Scientist: The target is the Photosystem I iron-sulfur center.

Target sequence: MAIYIDKDLCKSCKLCIRICPKNVYELSGKVNKKGYEYMAAARPEDCIQCKLCEKFCPDFAIFVEK

Starting minibinder: MTIKERVEEMLEVAEEIINQGNLELIEITIEAMKMKIDTLFDFIEDTDDDEEIAELEDLYRQLSDMFYKVIKKYNELKRERASR

Here is the predicted structure of the unmutated complex.
Amino acid sequence: MAIYIDKDLCKSCKLCIRICPKNVYELSGKVNKKGYEYMAAARPEDCIQCKLCEKFCPDFAIFVEK
Amino acid sequence: MTIKERVEEMLEVAEEIINQGNLELIEITIEAMKMKIDTLFDFIEDTDDDEEIAELEDLYRQLSDMFYKVIKKYNELKRERASR
């Protein structure tokens, strides 16, 4: 199981934090080339593969592989 | 996964969410769909390929139609809560 985040697409909207039932995500503390603080999968081992983060990400930046 | 596939998945989950009637999930869905619609609009403006534009415009319409349904359901549920 793997979680992929395209850091350069992420615009720091935080919807993935709000929708994830297992609190997998938090802001990375780092900025991408466009100046946005991108998201990180801080606790990927807690992921239950519901794919809500992937479906809800408005920037198409998150991909969950089973 | 393509933008088309991701939009289609969002349409499916949005319909499930409004059928369940969970106001908190509907609120998150509204925010997500609004931003996706803005992102698709930006993609259309940045693209010169007529076939790609046509595909993106079709996805934009589908997402906008579902967004309207989600907003309608949200307002109905909010109105029911507020009318006491």

Colleague: All the structures and outcomes here are model predictions, and none has been checked by experiment.

Scientist: The first round changes the binder's glutamate 31 to tyrosine. Glu31, in helix 2, forms a salt bridge with the target's Arg18. What happens?

Colleague: The substitution is computed to be unfavorable. Tyr31 rests against the target's Leu15, but that hydrophobic contact probably cannot repay the lost charge pair.

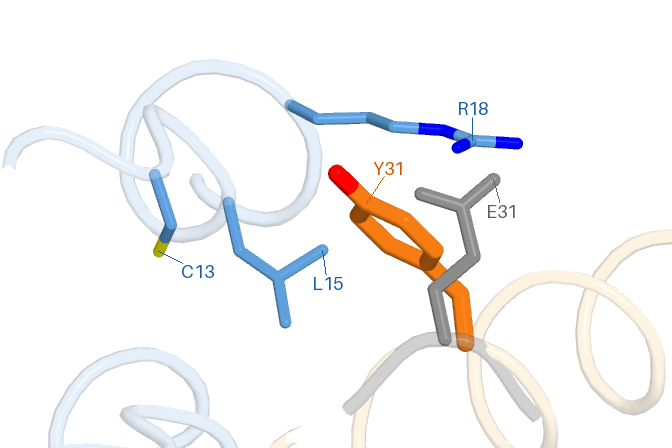
Glutamate 31 to tyrosine, with the old side chain gray, the new one orange, and the target's Cys13, Leu15 and Arg18 blue. In every panel, a dashed line is a polar contact in that particular model; a bond that most other predictions lack is treated as absent in the text.

Scientist: What about lysine 36 to methionine, also in helix 2? Lys36 hydrogen-bonds to the target's backbone at Lys55 and Cys57 and touches its Phe56 and Pro58.

Colleague: That is computed to be favorable and becomes the running best. Met36 gives up the hydrogen bonds and lies against the target's Pro58 and Phe60, while the binder's Ala32 loses its hold on target Phe56. An uncharged chain likely suits these nonpolar rings, since burying a charge means stripping away its water.

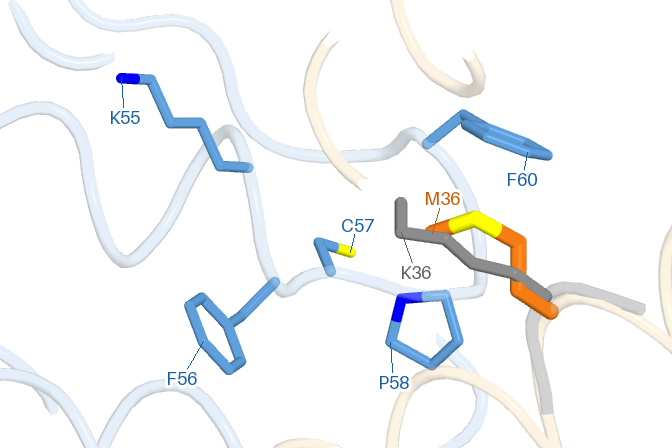
Lysine 36 to methionine, with the target's Lys55, Phe56, Cys57, Pro58 and Phe60.

Scientist: Next is methionine 10 to phenylalanine, in helix 1, where Met10 meets the target's Phe56.

Colleague: This is computed to be favorable, so Phe10 joins the running best. It covers the target's Lys55 as well as Phe56, and the binder's Met36 shifts from target Phe60 to Phe56. The broader hydrophobic surface plausibly fits this patch more snugly.

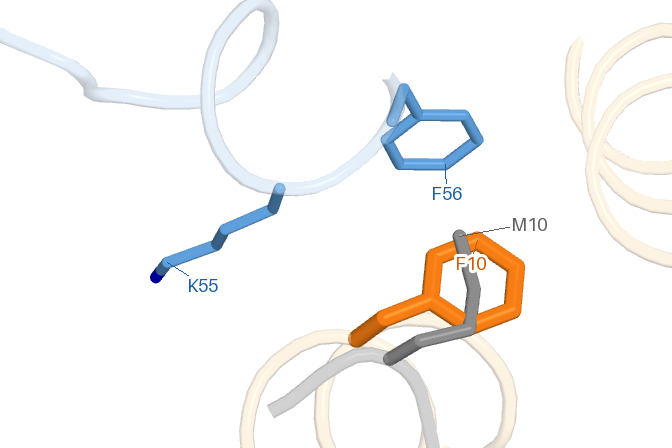
Methionine 10 to phenylalanine, beside the target's Lys55 and Phe56.

Scientist: Now isoleucine 3 to leucine with glutamate 9 to tyrosine, both in helix 1. Ile3 touches the target's Phe60, and Glu9 touches its Lys55 while sitting near its like-charged Glu54.

Colleague: The pair is computed to be strongly unfavorable and is dropped. Leu3 and Tyr9 still reach Phe60 and Lys55, though the binder's Phe10 loses Lys55. That hardly explains so large a setback, and neither substitution can be singled out.

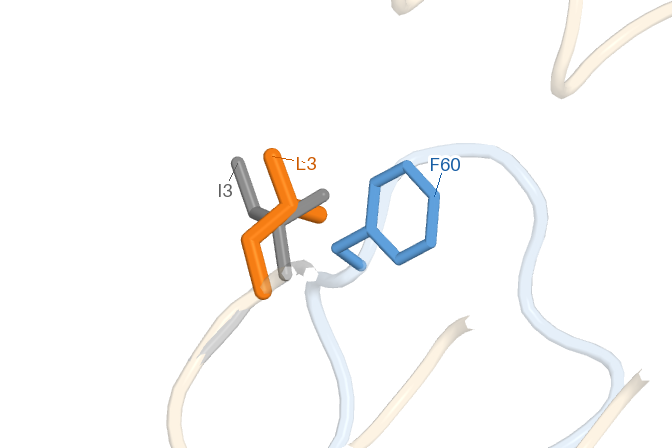
Isoleucine 3 to leucine, next to the target's Phe60.

Scientist: And phenylalanine 10 to glutamine with glutamate 31 to aspartate? The old residues hold the target's Lys55 and Phe56, and its Arg18, respectively.

Colleague: Together they are computed to be highly unfavorable. Asp31 keeps the salt bridge, but Gln10 only grazes its neighbors. The binder's Met36 moves from target Phe56 to Phe60, and its Thr39 gains a hydrogen bond to target Asp59. I suspect the reduced hydrophobic cover on Phe56, though this round alone cannot assign blame.

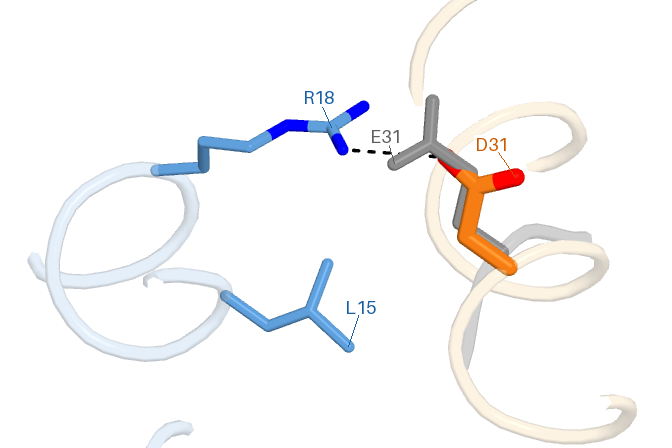
Glutamate 31 to aspartate, with the target's Leu15 and Arg18.

Scientist: Take isoleucine 17 to aspartate with alanine 32 to phenylalanine. Ile17, in helix 1, leans on the target's Phe56, and Ala32, in helix 2, skims its Leu15, Phe56 and Pro58.

Colleague: The computed result is very unfavorable, and the binder's placement is too uncertain to read contacts from. A charge beside Phe56 or a bulky ring in a tight space could each be responsible.

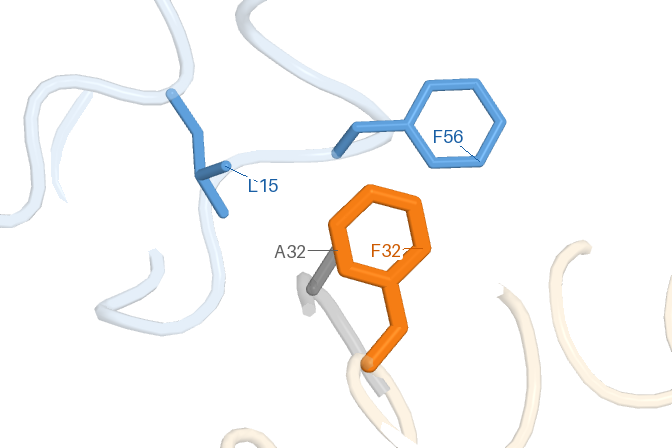
Alanine 32 to phenylalanine, near the target's Leu15 and Phe56.

Scientist: How does glutamate 27 to aspartate fare? Glu27, in helix 2, has no lasting contact with the target.

Colleague: It is computed to be neutral, so the running best stands. Asp27 forms a salt bridge with the target's Arg18, but the binder's Glu31 already pairs with that arginine, and a second partner may add little.

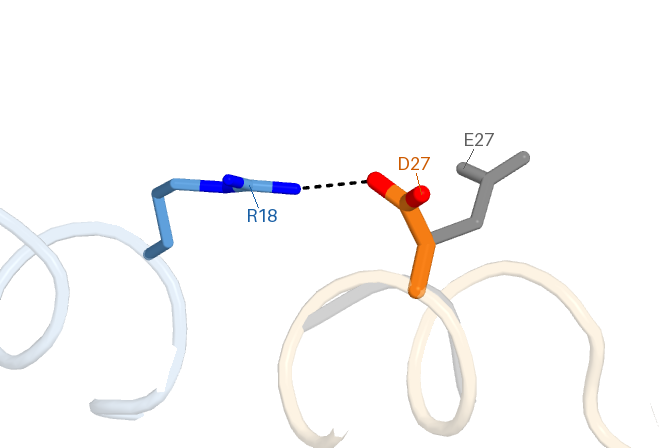
Glutamate 27 to aspartate, beside the target's Arg18.

Scientist: Suppose phenylalanine 10 to leucine accompanies glutamate 31 to aspartate. Again, Phe10 covers the target's Lys55 and Phe56, and Glu31 pairs with its Arg18.

Colleague: The computed outcome is essentially unchanged, and neither is kept. Leu10 retains Phe56, Asp31 retains the bridge, and the binder's Met36 trades target Phe56 for Phe60. This design differs from the glutamine version only at position 10, which pins that large loss on glutamine and suggests the site needs a hydrophobic side chain, aromatic or not.

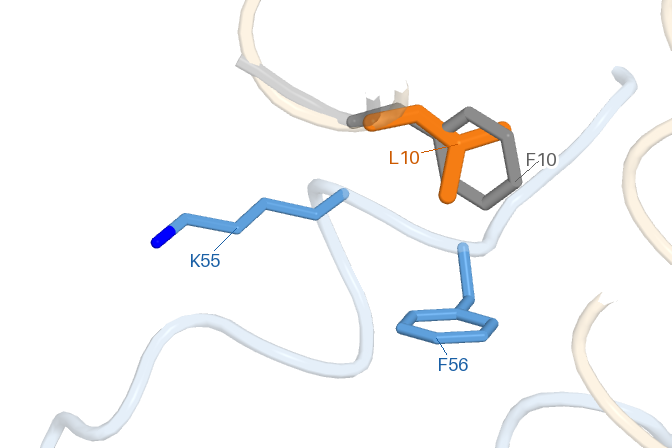
Phenylalanine 10 to leucine, with the target's Lys55 and Phe56.

Scientist: Then comes glutamate 9 to leucine with alanine 32 to valine. Glu9 lies by the target's Glu54 and Lys55, while Ala32 brushes its Leu15, Phe56 and Pro58.

Colleague: These are computed to be unfavorable. Leu9 touches Lys55 and Val32 meets Phe56. The binder's Arg6, Met35 and Met36 gain contacts, but its Phe10 loses target Lys55 and its Ile28 loses target Arg18 and Ile19. Valine may nudge helix 2 out of place, although the leucine could also matter.

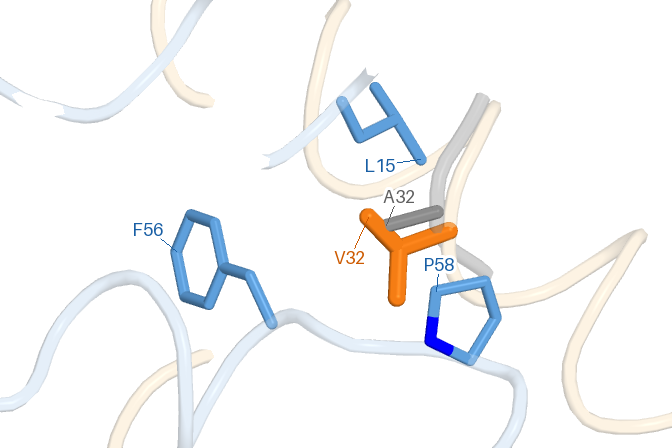
Alanine 32 to valine, with the target's Leu15, Phe56 and Pro58.

Scientist: What of isoleucine 3 to valine with isoleucine 28 to tyrosine? Ile3 touches the target's Phe60, and Ile28, in helix 2, spans its Arg18, Ile19 and Phe56.

Colleague: This round, too, is computed to be unfavorable. Val3 keeps Phe60, but Tyr28 reaches only Arg18 and Ile19. The binder's Phe10 loses target Lys55, while its Arg6 gains a hydrogen bond to the target's backbone at Phe60. Thinner packing around Phe56 is one possible cause, with neither substitution tried alone.

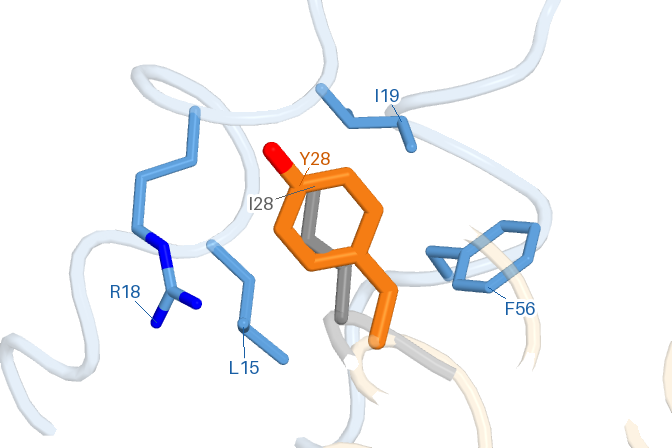
Isoleucine 28 to tyrosine, among the target's Leu15, Arg18, Ile19 and Phe56.

Scientist: Consider lysine 69 to arginine, in helix 3, where Lys69 doesn't engage the target.

Colleague: The effect is computed to be negligible, and Lys69 stays. Arg69 also stays clear of the target and preserves the charge, which probably explains it, although the binder's Arg6 picks up a contact with target Glu54.

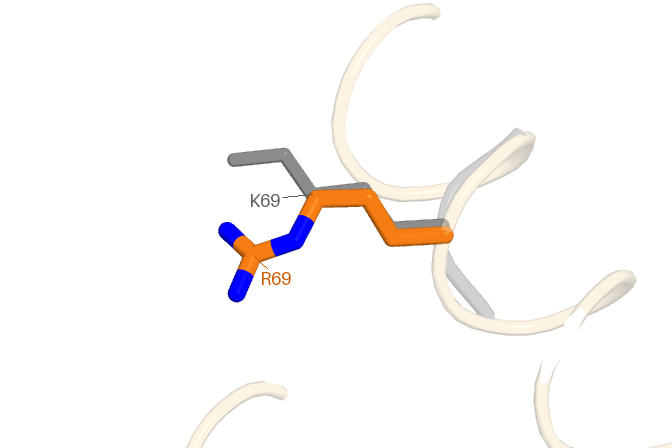
Lysine 69 to arginine, with no target residue close enough to draw.

Scientist: Next, methionine 1 to proline with valine 13 to glutamate. Met1, at the binder's tip, just reaches the target's Glu54, and Val13, in helix 1, touches its Lys55 and Phe56.

Colleague: The combination is computed to be favorable and becomes the running best. Pro1 settles against the target's Phe63. Glu13 keeps both contacts, adds the target's Leu52 and forms a salt bridge with Lys55, while the binder's Arg6 loses a hydrogen bond to target Glu54's backbone. Glutamate can pack with its stem and pair with its tip, but the proline may contribute too.

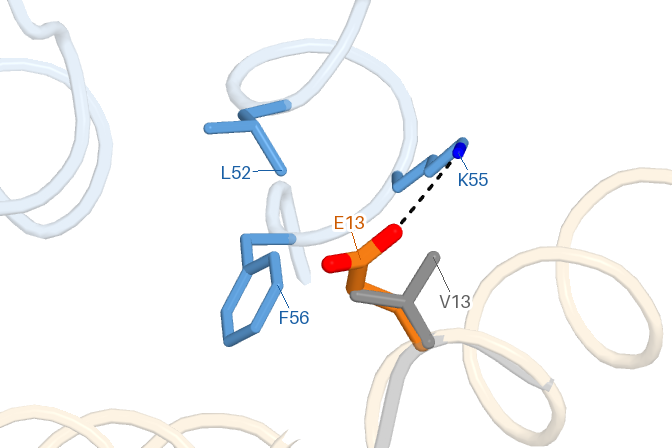
Valine 13 to glutamate, with the target's Leu52, Lys55 and Phe56.

Scientist: And glutamate 9 to lysine with phenylalanine 43 to leucine? Glu9 still touches the target's Lys55 near its Glu54, and Phe43, in helix 2, meets its Phe60.

Colleague: Computed to be favorable, both enter the running best. Lys9 only brushes Lys55, and Leu43 has no consistent target contact. Relieving repulsion from Glu54 might help, but tyrosine and leucine at position 9 also removed that charge in pairs that lost, so the cause remains open.

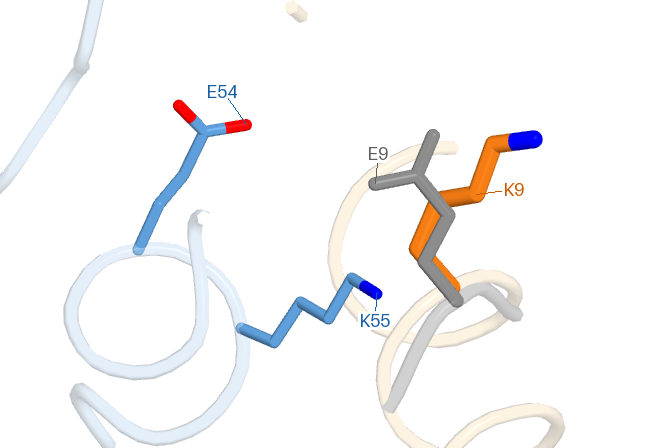
Glutamate 9 to lysine, near the target's Glu54 and Lys55.

Scientist: What about lysine 4 to arginine? Lys4 is in helix 1 but makes no regular contact with the target.

Colleague: It is computed to make no real difference and isn't kept. Arg4 likewise stays off the interface, presumably just exchanging one positive charge for another.

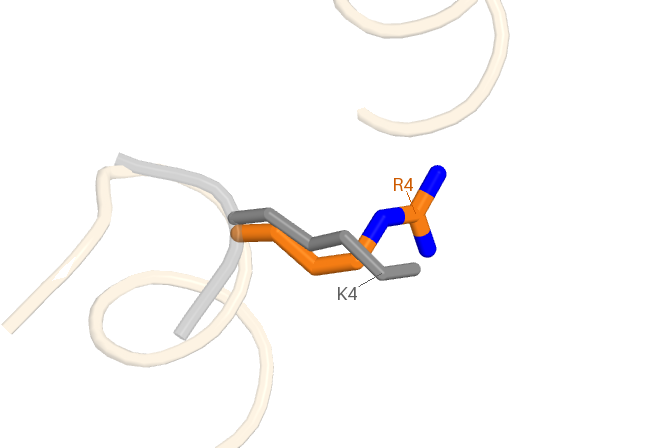
Lysine 4 to arginine, with no target residue near enough to show.

Scientist: Now methionine 35 to alanine, in helix 2. Met35 lies against the target's Cys13 and Pro58.

Colleague: That is computed to be about neutral, so Met35 remains. Ala35 keeps Pro58 but loses Cys13, and the binder's Ala32 takes over a contact with target Phe56 from Met36. The long side chain seems dispensable here.

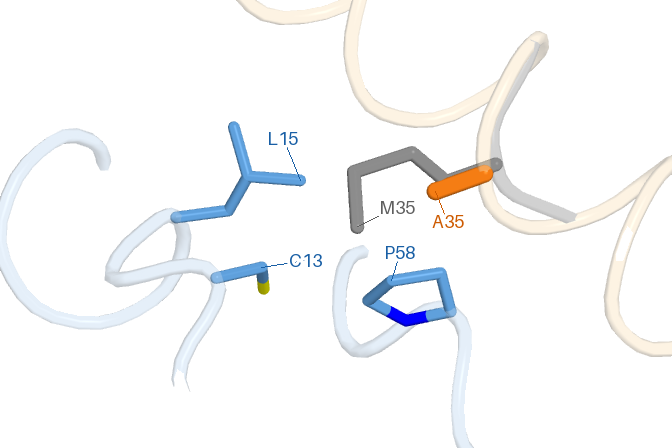
Methionine 35 to alanine, with the target's Cys13, Leu15 and Pro58.

Scientist: How about arginine 6 to methionine with tyrosine 68 to valine? Arg6, in helix 1, touches the target's Phe60 and hydrogen-bonds to its backbone at Ile62. Tyr68, in helix 3, is off the interface.

Colleague: The pair is computed to be unfavorable. Met6 keeps Phe60 but loses the hydrogen bond, and Val68 remains out of contact. The missing bond may be the cost, or the smaller valine may weaken the binder's own fold.

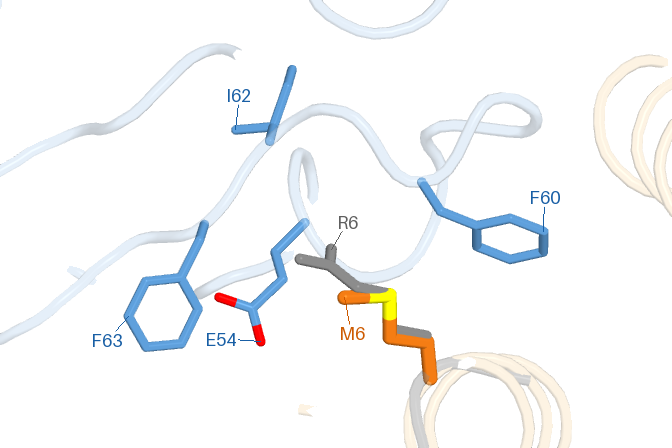
Arginine 6 to methionine, with the target's Glu54, Phe60, Ile62 and Phe63.

Scientist: Which design is best overall?

Colleague: The one carrying Pro1, Lys9, Phe10, Glu13, Met36 and Leu43. It is computed to be far more favorable than the start, with a confidently predicted interface.

Final sequence: PTIKERVEKFLEEAEEIINQGNLELIEITIEAMKMMIDTLFDLIEDTDDDEEIAELEDLYRQLSDMFYKVIKKYNELKRERASR

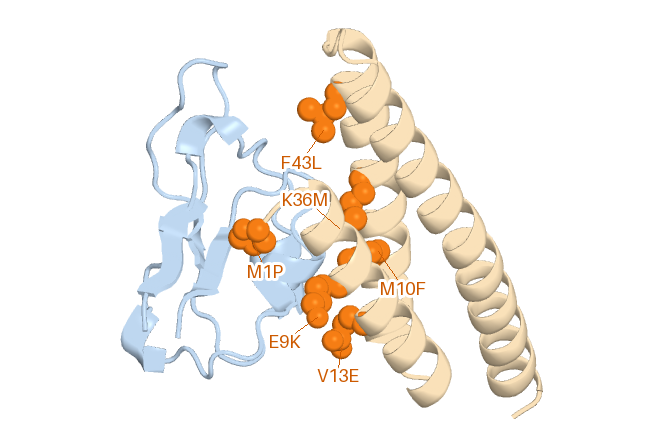
The whole final complex, with the target pale blue, the binder pale orange, and side chains that differ from the start as orange spheres.

Scientist: So what does this target want from a binder?

Colleague: The predictions favor hydrophobic cover over the target's Phe56, Pro58 and Phe60. The binder's Phe10, Ile17, Ile28 and Met36 surround Phe56, and Met36 also reaches Pro58. Position 10 appears to accept leucine, and position 36 prefers methionine to lysine. The binder's Ile3, Arg6, Val7 and Thr39 meet target Phe60, with Arg6 and Thr39 also hydrogen-bonding to the target's backbone, and its Pro1 rests on target Phe63.

Around that patch, the models favor acidic binder residues facing the target's basic ones: Glu31 with Arg18, Glu13 with Lys55, and Asp42 with Lys11, though Asp42 is never varied. They argue against glutamine at binder position 10 and against trading the salt bridge at 31 for tyrosine. More tentatively, since these changes come only in pairs, they discourage larger residues at 28 and 32, a charge at 17, and replacing Arg6.